The target was a DUF86 domain-containing protein from Comamonadaceae.

Target sequence: MLSRMQCDIVRECAGAVAVLTRELEDEGELFASPNTLRDVEAHLLAAAQTLAHLSPALQTRLGWIDWRGWEALRGALEADRRPRRDEVWYAVRALLPATVHLIEQLRRVEPVWFEIAY

Starting minibinder: STLRDQLRDVVDRLFTHLIEVTNPVIAFFARKLRAHLREYGGDPAELEKSANRALSYGFLALFDYDIADEDKARIEELIGQVQDLMQRIAAQ

Nothing was measured in an experiment; all structures and effects on binding were computed predictions.

## Round 1: Arg53

With methionine in place of Arg53, on binder helix 3, computed binding went down sharply. The arginine had formed a salt bridge with target Asp86 and rested against Tyr90. Methionine cannot pair with an acid, which may have mattered, but the variant had no reliable pose to inspect. The starting design remained the parent.

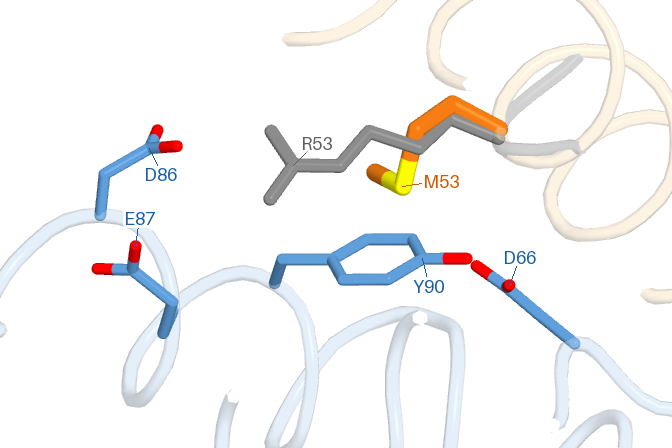
Methionine (orange) in place of Arg53 (gray), overlaid on the parent's pose, with target Asp86, Glu87 and Tyr90 in blue. Each close-up shows one of several predicted models, with close polar atoms joined by dashes; the text follows the consensus of the predictions, so the two can differ.

## Round 2: Tyr57

Aspartate in place of Tyr57, also on helix 3, made a far poorer predicted binder and was dropped. The tyrosine had lain against target Tyr90 and Ala94, a largely nonpolar surface that a short, charged side chain would probably cover badly. The variant could not be placed with confidence.

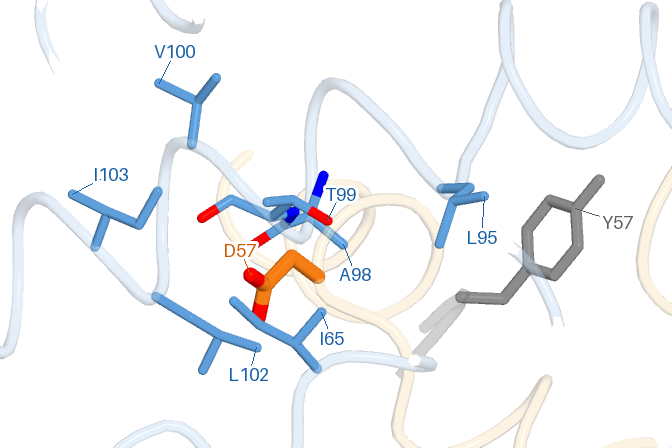
Aspartate in place of Tyr57, overlaid on the parent's pose, with target Leu95, Ala98, Thr99 and Leu102.

## Round 3: Leu60

Valine in place of Leu60, on helix 3, greatly increased predicted affinity. Leucine had reached only target Pro97, whereas valine fitted against Ala94, Pro97 and Ala98. Binder Phe59 also gained Ala98, while binder Phe29 lost target Arg93. The shorter side chain probably let the helix settle closer to this patch of small residues. The variant became the parent.

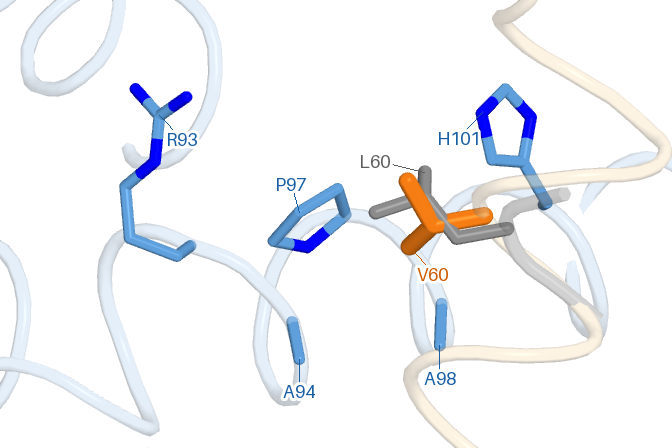
Valine in place of Leu60, with target Ala94, Pro97 and Ala98.

## Round 4: Phe29 and Arg53

Leucine in place of Phe29, on helix 2, came with phenylalanine in place of Arg53. Computed binding fell steeply, and neither edit was kept. In the parent, Phe29 had touched target Trp89 and Tyr90, and Arg53 had leaned on Tyr90, by then without its salt bridge. No trustworthy pose emerged, and the loss could not be assigned to either edit.

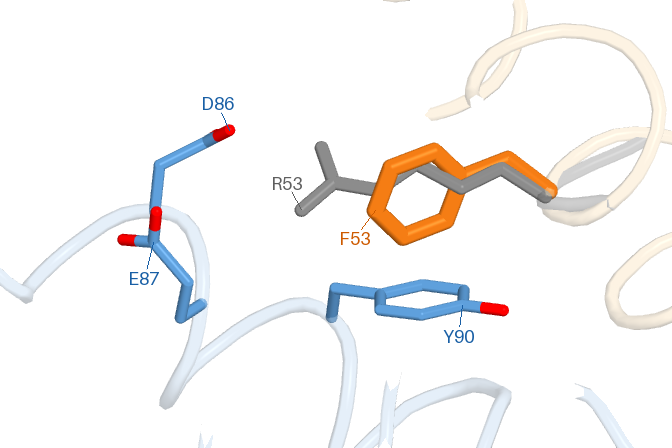
Phenylalanine in place of Arg53, overlaid on the parent's pose, with target Asp86, Glu87 and Tyr90.

## Round 5: Phe63

Aspartate in place of Phe63, on helix 3, left predicted affinity about level. Both side chains lay against target His101, and aspartate added a hydrogen bond to it. Binder Phe59 gained His101 but lost target Trp64. The polar bond may have roughly made up for the missing ring. The parent was unchanged.

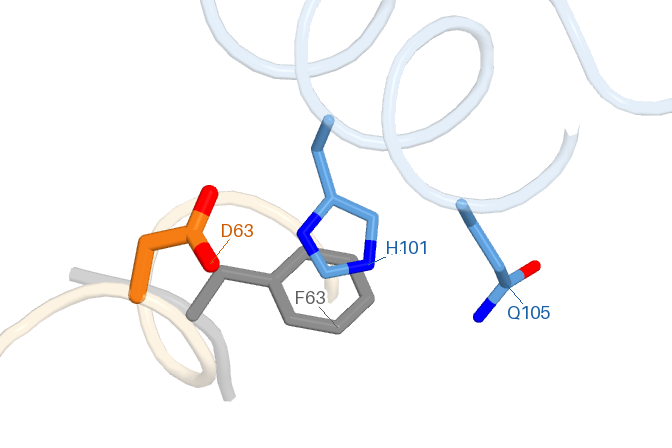
Aspartate in place of Phe63, with target His101 and Gln105.

## Round 6: Phe63

With lysine in place of Phe63, computed binding went down, and the edit was set aside. Lysine still touched target His101, and binder Phe59 traded partners just as in round 5. The likely difference was that lysine offered the histidine neither an aromatic face nor the hydrogen bond that aspartate had made.

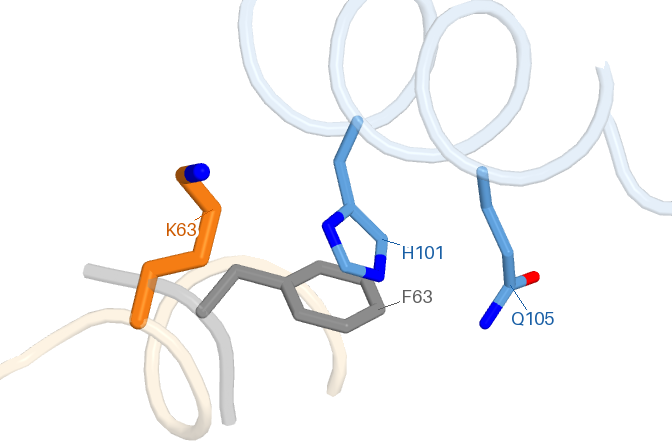
Lysine in place of Phe63, with target His101 and Gln105.

## Round 7: Val25 and Phe63

Serine in place of Val25, on helix 2, together with aspartate in place of Phe63, gave a better predicted binder. Valine had merely touched Glu25 in a target loop, while the serine hydroxyl hydrogen-bonded to that residue's backbone. Asp63 again bonded to target His101. Binder Phe29 gained target Asp86 and Phe59 gained His101, while binder Glu48 kept only its salt bridge to target Arg68.

Since Asp63 alone had been neutral, the gain seemed to need Ser25, either by itself or in combination. Both edits passed into the parent.

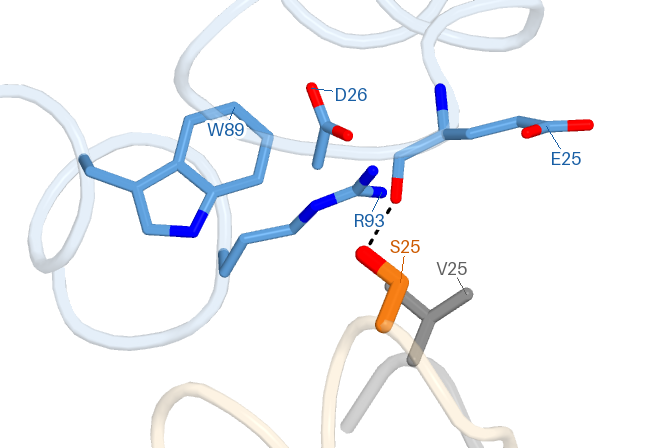
Serine in place of Val25, with target Glu25, Trp89 and Arg93.

## Round 8: Phe29 and Val60

Aspartate in place of Phe29 and glutamate in place of Val60 together left computed binding essentially unchanged. Phe29 had rested on target Asp86, Trp89 and Tyr90; Asp29 instead hydrogen-bonded to Trp89 and formed a salt bridge with Arg93. Glu60 kept target Pro97 but lost valine's contacts with Ala94 and Ala98. A gain at one site may have cancelled a loss at the other, though this round alone could not show it. The pair was not adopted.

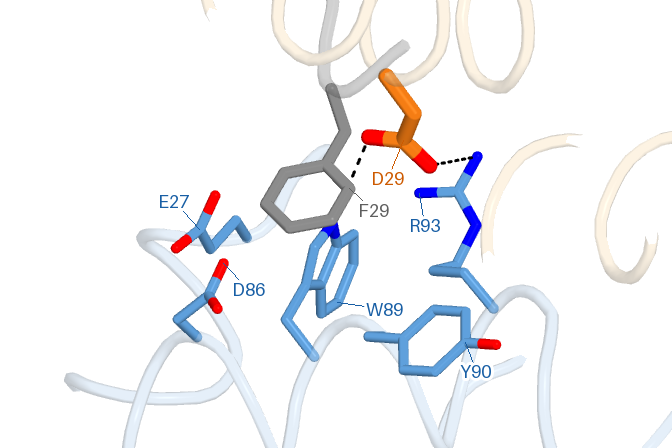
Aspartate in place of Phe29, with target Asp86, Trp89, Tyr90 and Arg93.

## Round 9: Val60 and Met86

Glutamate in place of Val60 was paired with phenylalanine in place of Met86, on helix 4. Predicted affinity decreased greatly, so the parent stood. Phe86 met target Trp64 as methionine had, while Glu60 again lost target Ala94 and Ala98, and binder Tyr57 came away from target Arg93. A long, charged side chain on a small nonpolar patch was a plausible cause, but the bulkier Phe86 could also have contributed.

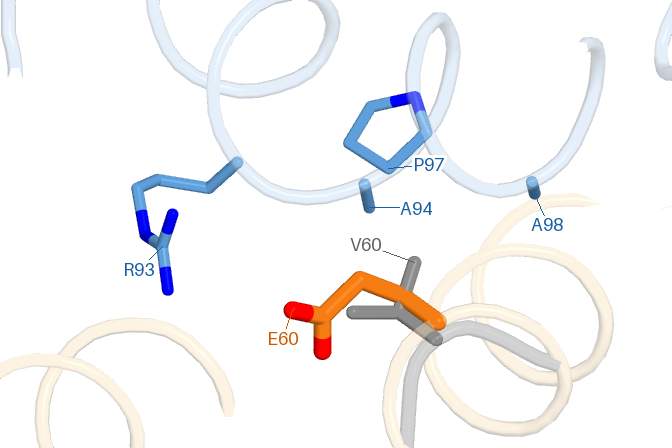
Glutamate in place of Val60, with target Ala94, Pro97 and Ala98.

## Round 10: Ser56

Threonine in place of Ser56, on helix 3, produced a poorer predicted binder and was discarded. It kept serine's hydrogen bond to target Tyr90 and its contact with Ala94, and also reached Ala98. However, binder Ser25 lost its bond to the target's Glu25 backbone, and Phe29 lost target Asp86 and Tyr90. The extra methyl group may have nudged the binder enough to loosen helix 2.

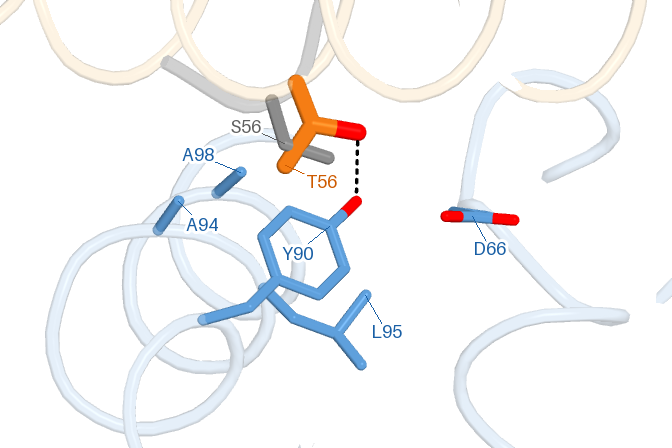
Threonine in place of Ser56, with target Tyr90, Ala94 and Ala98.

## Round 11: Phe59

With aspartate in place of Phe59, on helix 3, computed binding dropped a long way. The ring had nestled among target Trp64, Ala98, His101 and Leu102. Burying a carboxylate in such hydrophobic surroundings would probably be costly, although the variant's pose was too uncertain to read. Phe59 stayed.

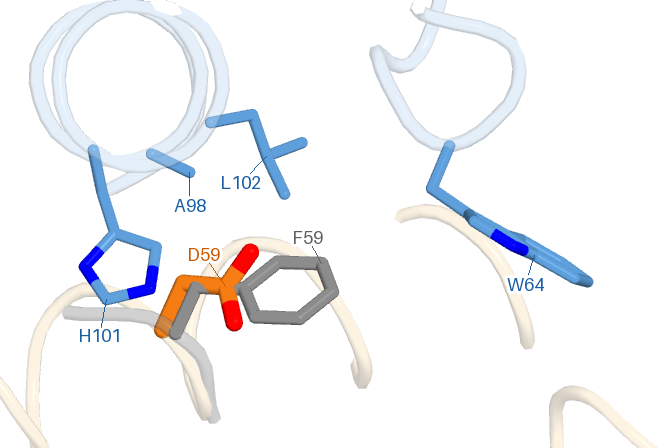
Aspartate in place of Phe59, overlaid on the parent's pose, with target Trp64, Ala98, His101 and Leu102.

## Round 12: Glu48

Aspartate in place of Glu48, on helix 3, made no clear difference to predicted affinity. The shorter acid preserved the salt bridge to target Arg68, whose long, flexible side chain could presumably adjust to the change in reach. The parent kept its glutamate.

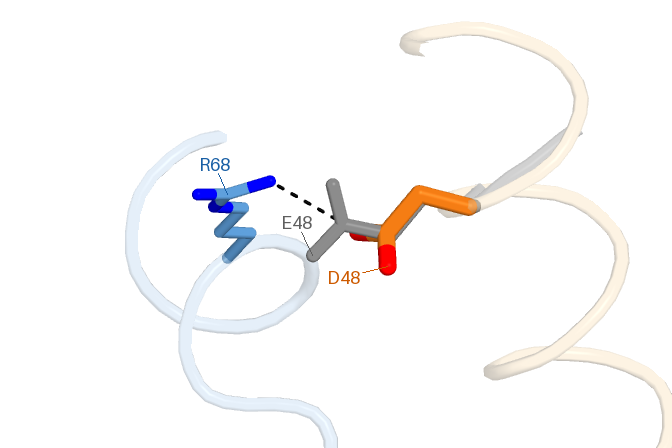
Aspartate in place of Glu48, with target Arg68.

## Round 13: Val60

Phenylalanine in place of Val60 yielded a much poorer predicted binder, and valine was retained. Like leucine and glutamate, phenylalanine touched target Pro97 but missed Ala94 and Ala98. Binder Ser25 also lost its bond to target Glu25, and Tyr57 lost target Arg93. Being hydrophobic was apparently not enough here, as the large ring probably propped the helices apart.

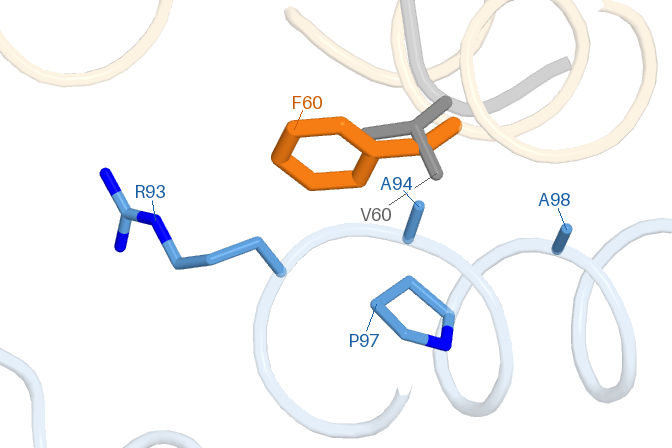
Phenylalanine in place of Val60, with target Arg93, Ala94, Pro97 and Ala98.

## Round 14: Glu48

With glutamine in place of Glu48, computed binding held roughly steady. The salt bridge to target Arg68 became a hydrogen bond from the neutral amide. Taken with round 12, this suggested that a polar partner sufficed, with neither charge nor exact length critical. The edit was not carried forward.

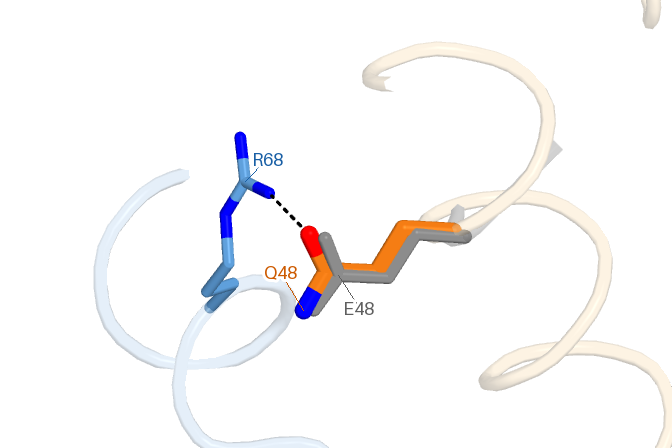
Glutamine in place of Glu48, with target Arg68.

## Round 15: Gln83

Valine in place of Gln83, on helix 4, decreased predicted affinity and was left out. Both residues touched target Trp64. Binder Phe29 lost target Asp86, but that had also happened without penalty in round 12, so the contacts did not explain the result. Valine's weaker preference for helices was one possibility.

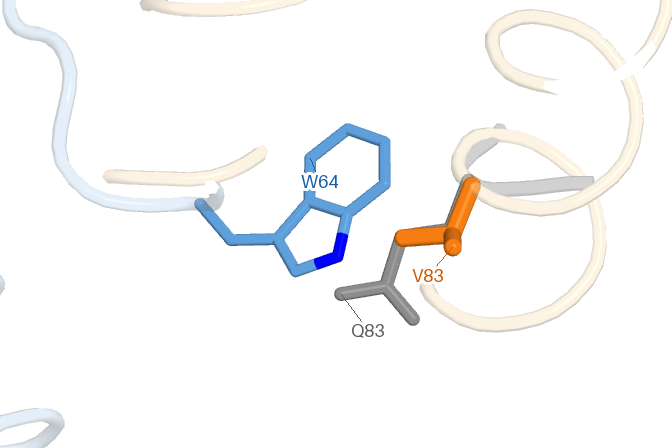
Valine in place of Gln83, with target Trp64.

## Round 16: Phe29

With aspartate in place of Phe29 as the sole edit, computed binding went up, and the edit was kept. The ring's contacts with target Asp86, Trp89 and Tyr90 gave way to a hydrogen bond with Trp89 and a salt bridge with Arg93. Its neighbours rearranged too: binder Ser25 switched from target Glu25 to Arg93, Lys32 moved from target Asp86 to Glu27, and binder Arg53 regained its salt bridge with Asp86. This polar network seemed to outweigh the lost contacts, including that of binder Phe59 with target Trp64.

The variant differed from that of round 8 only at position 60, which indicated that Glu60 had masked the benefit there.

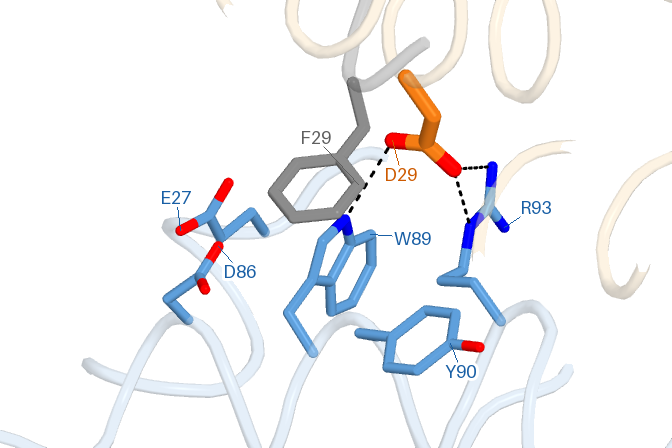
Aspartate in place of Phe29, with target Glu27, Asp86, Trp89 and Arg93.

## Final design

The best design came from round 16 and was a far better predicted binder than the start, with a confidently modelled interface. It carried serine in place of Val25, aspartate in place of Phe29, valine in place of Leu60 and aspartate in place of Phe63.

Final sequence: STLRDQLRDVVDRLFTHLIEVTNPSIAFDARKLRAHLREYGGDPAELEKSANRALSYGFVALDDYDIADEDKARIEELIGQVQDLMQRIAAQ

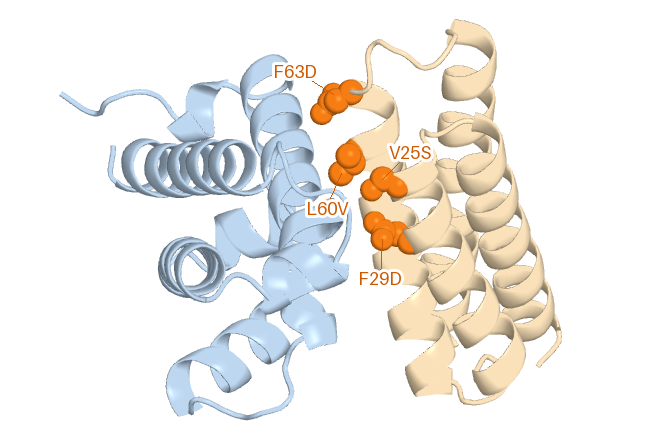
The final complex, with the target pale blue, the binder pale orange and the side chains that differ from the start as orange spheres.

## What the predictions favored

Binder helix 3 carried the core of the interface. The predictions favored a compact nonpolar residue at position 60, where valine fitted target Ala94, Pro97 and Ala98 and did better than leucine, phenylalanine or glutamate. Beside it, they favored aromatic rings at 57 and 59, a small serine at 56, and arginine at 53 facing target Asp86 and Tyr90.

Around that core, they favored well-matched polar groups: serine at binder position 25 and aspartate at 29, near target Trp89 and Arg93. Position 63 accepted either phenylalanine or aspartate against target His101, and position 48 tolerated either acid or glutamine opposite target Arg68.

The edits to avoid, as modelled, were larger side chains at binder positions 56 and 60, aspartate at 57 or 59, methionine at 53, lysine at 63 and valine at 83.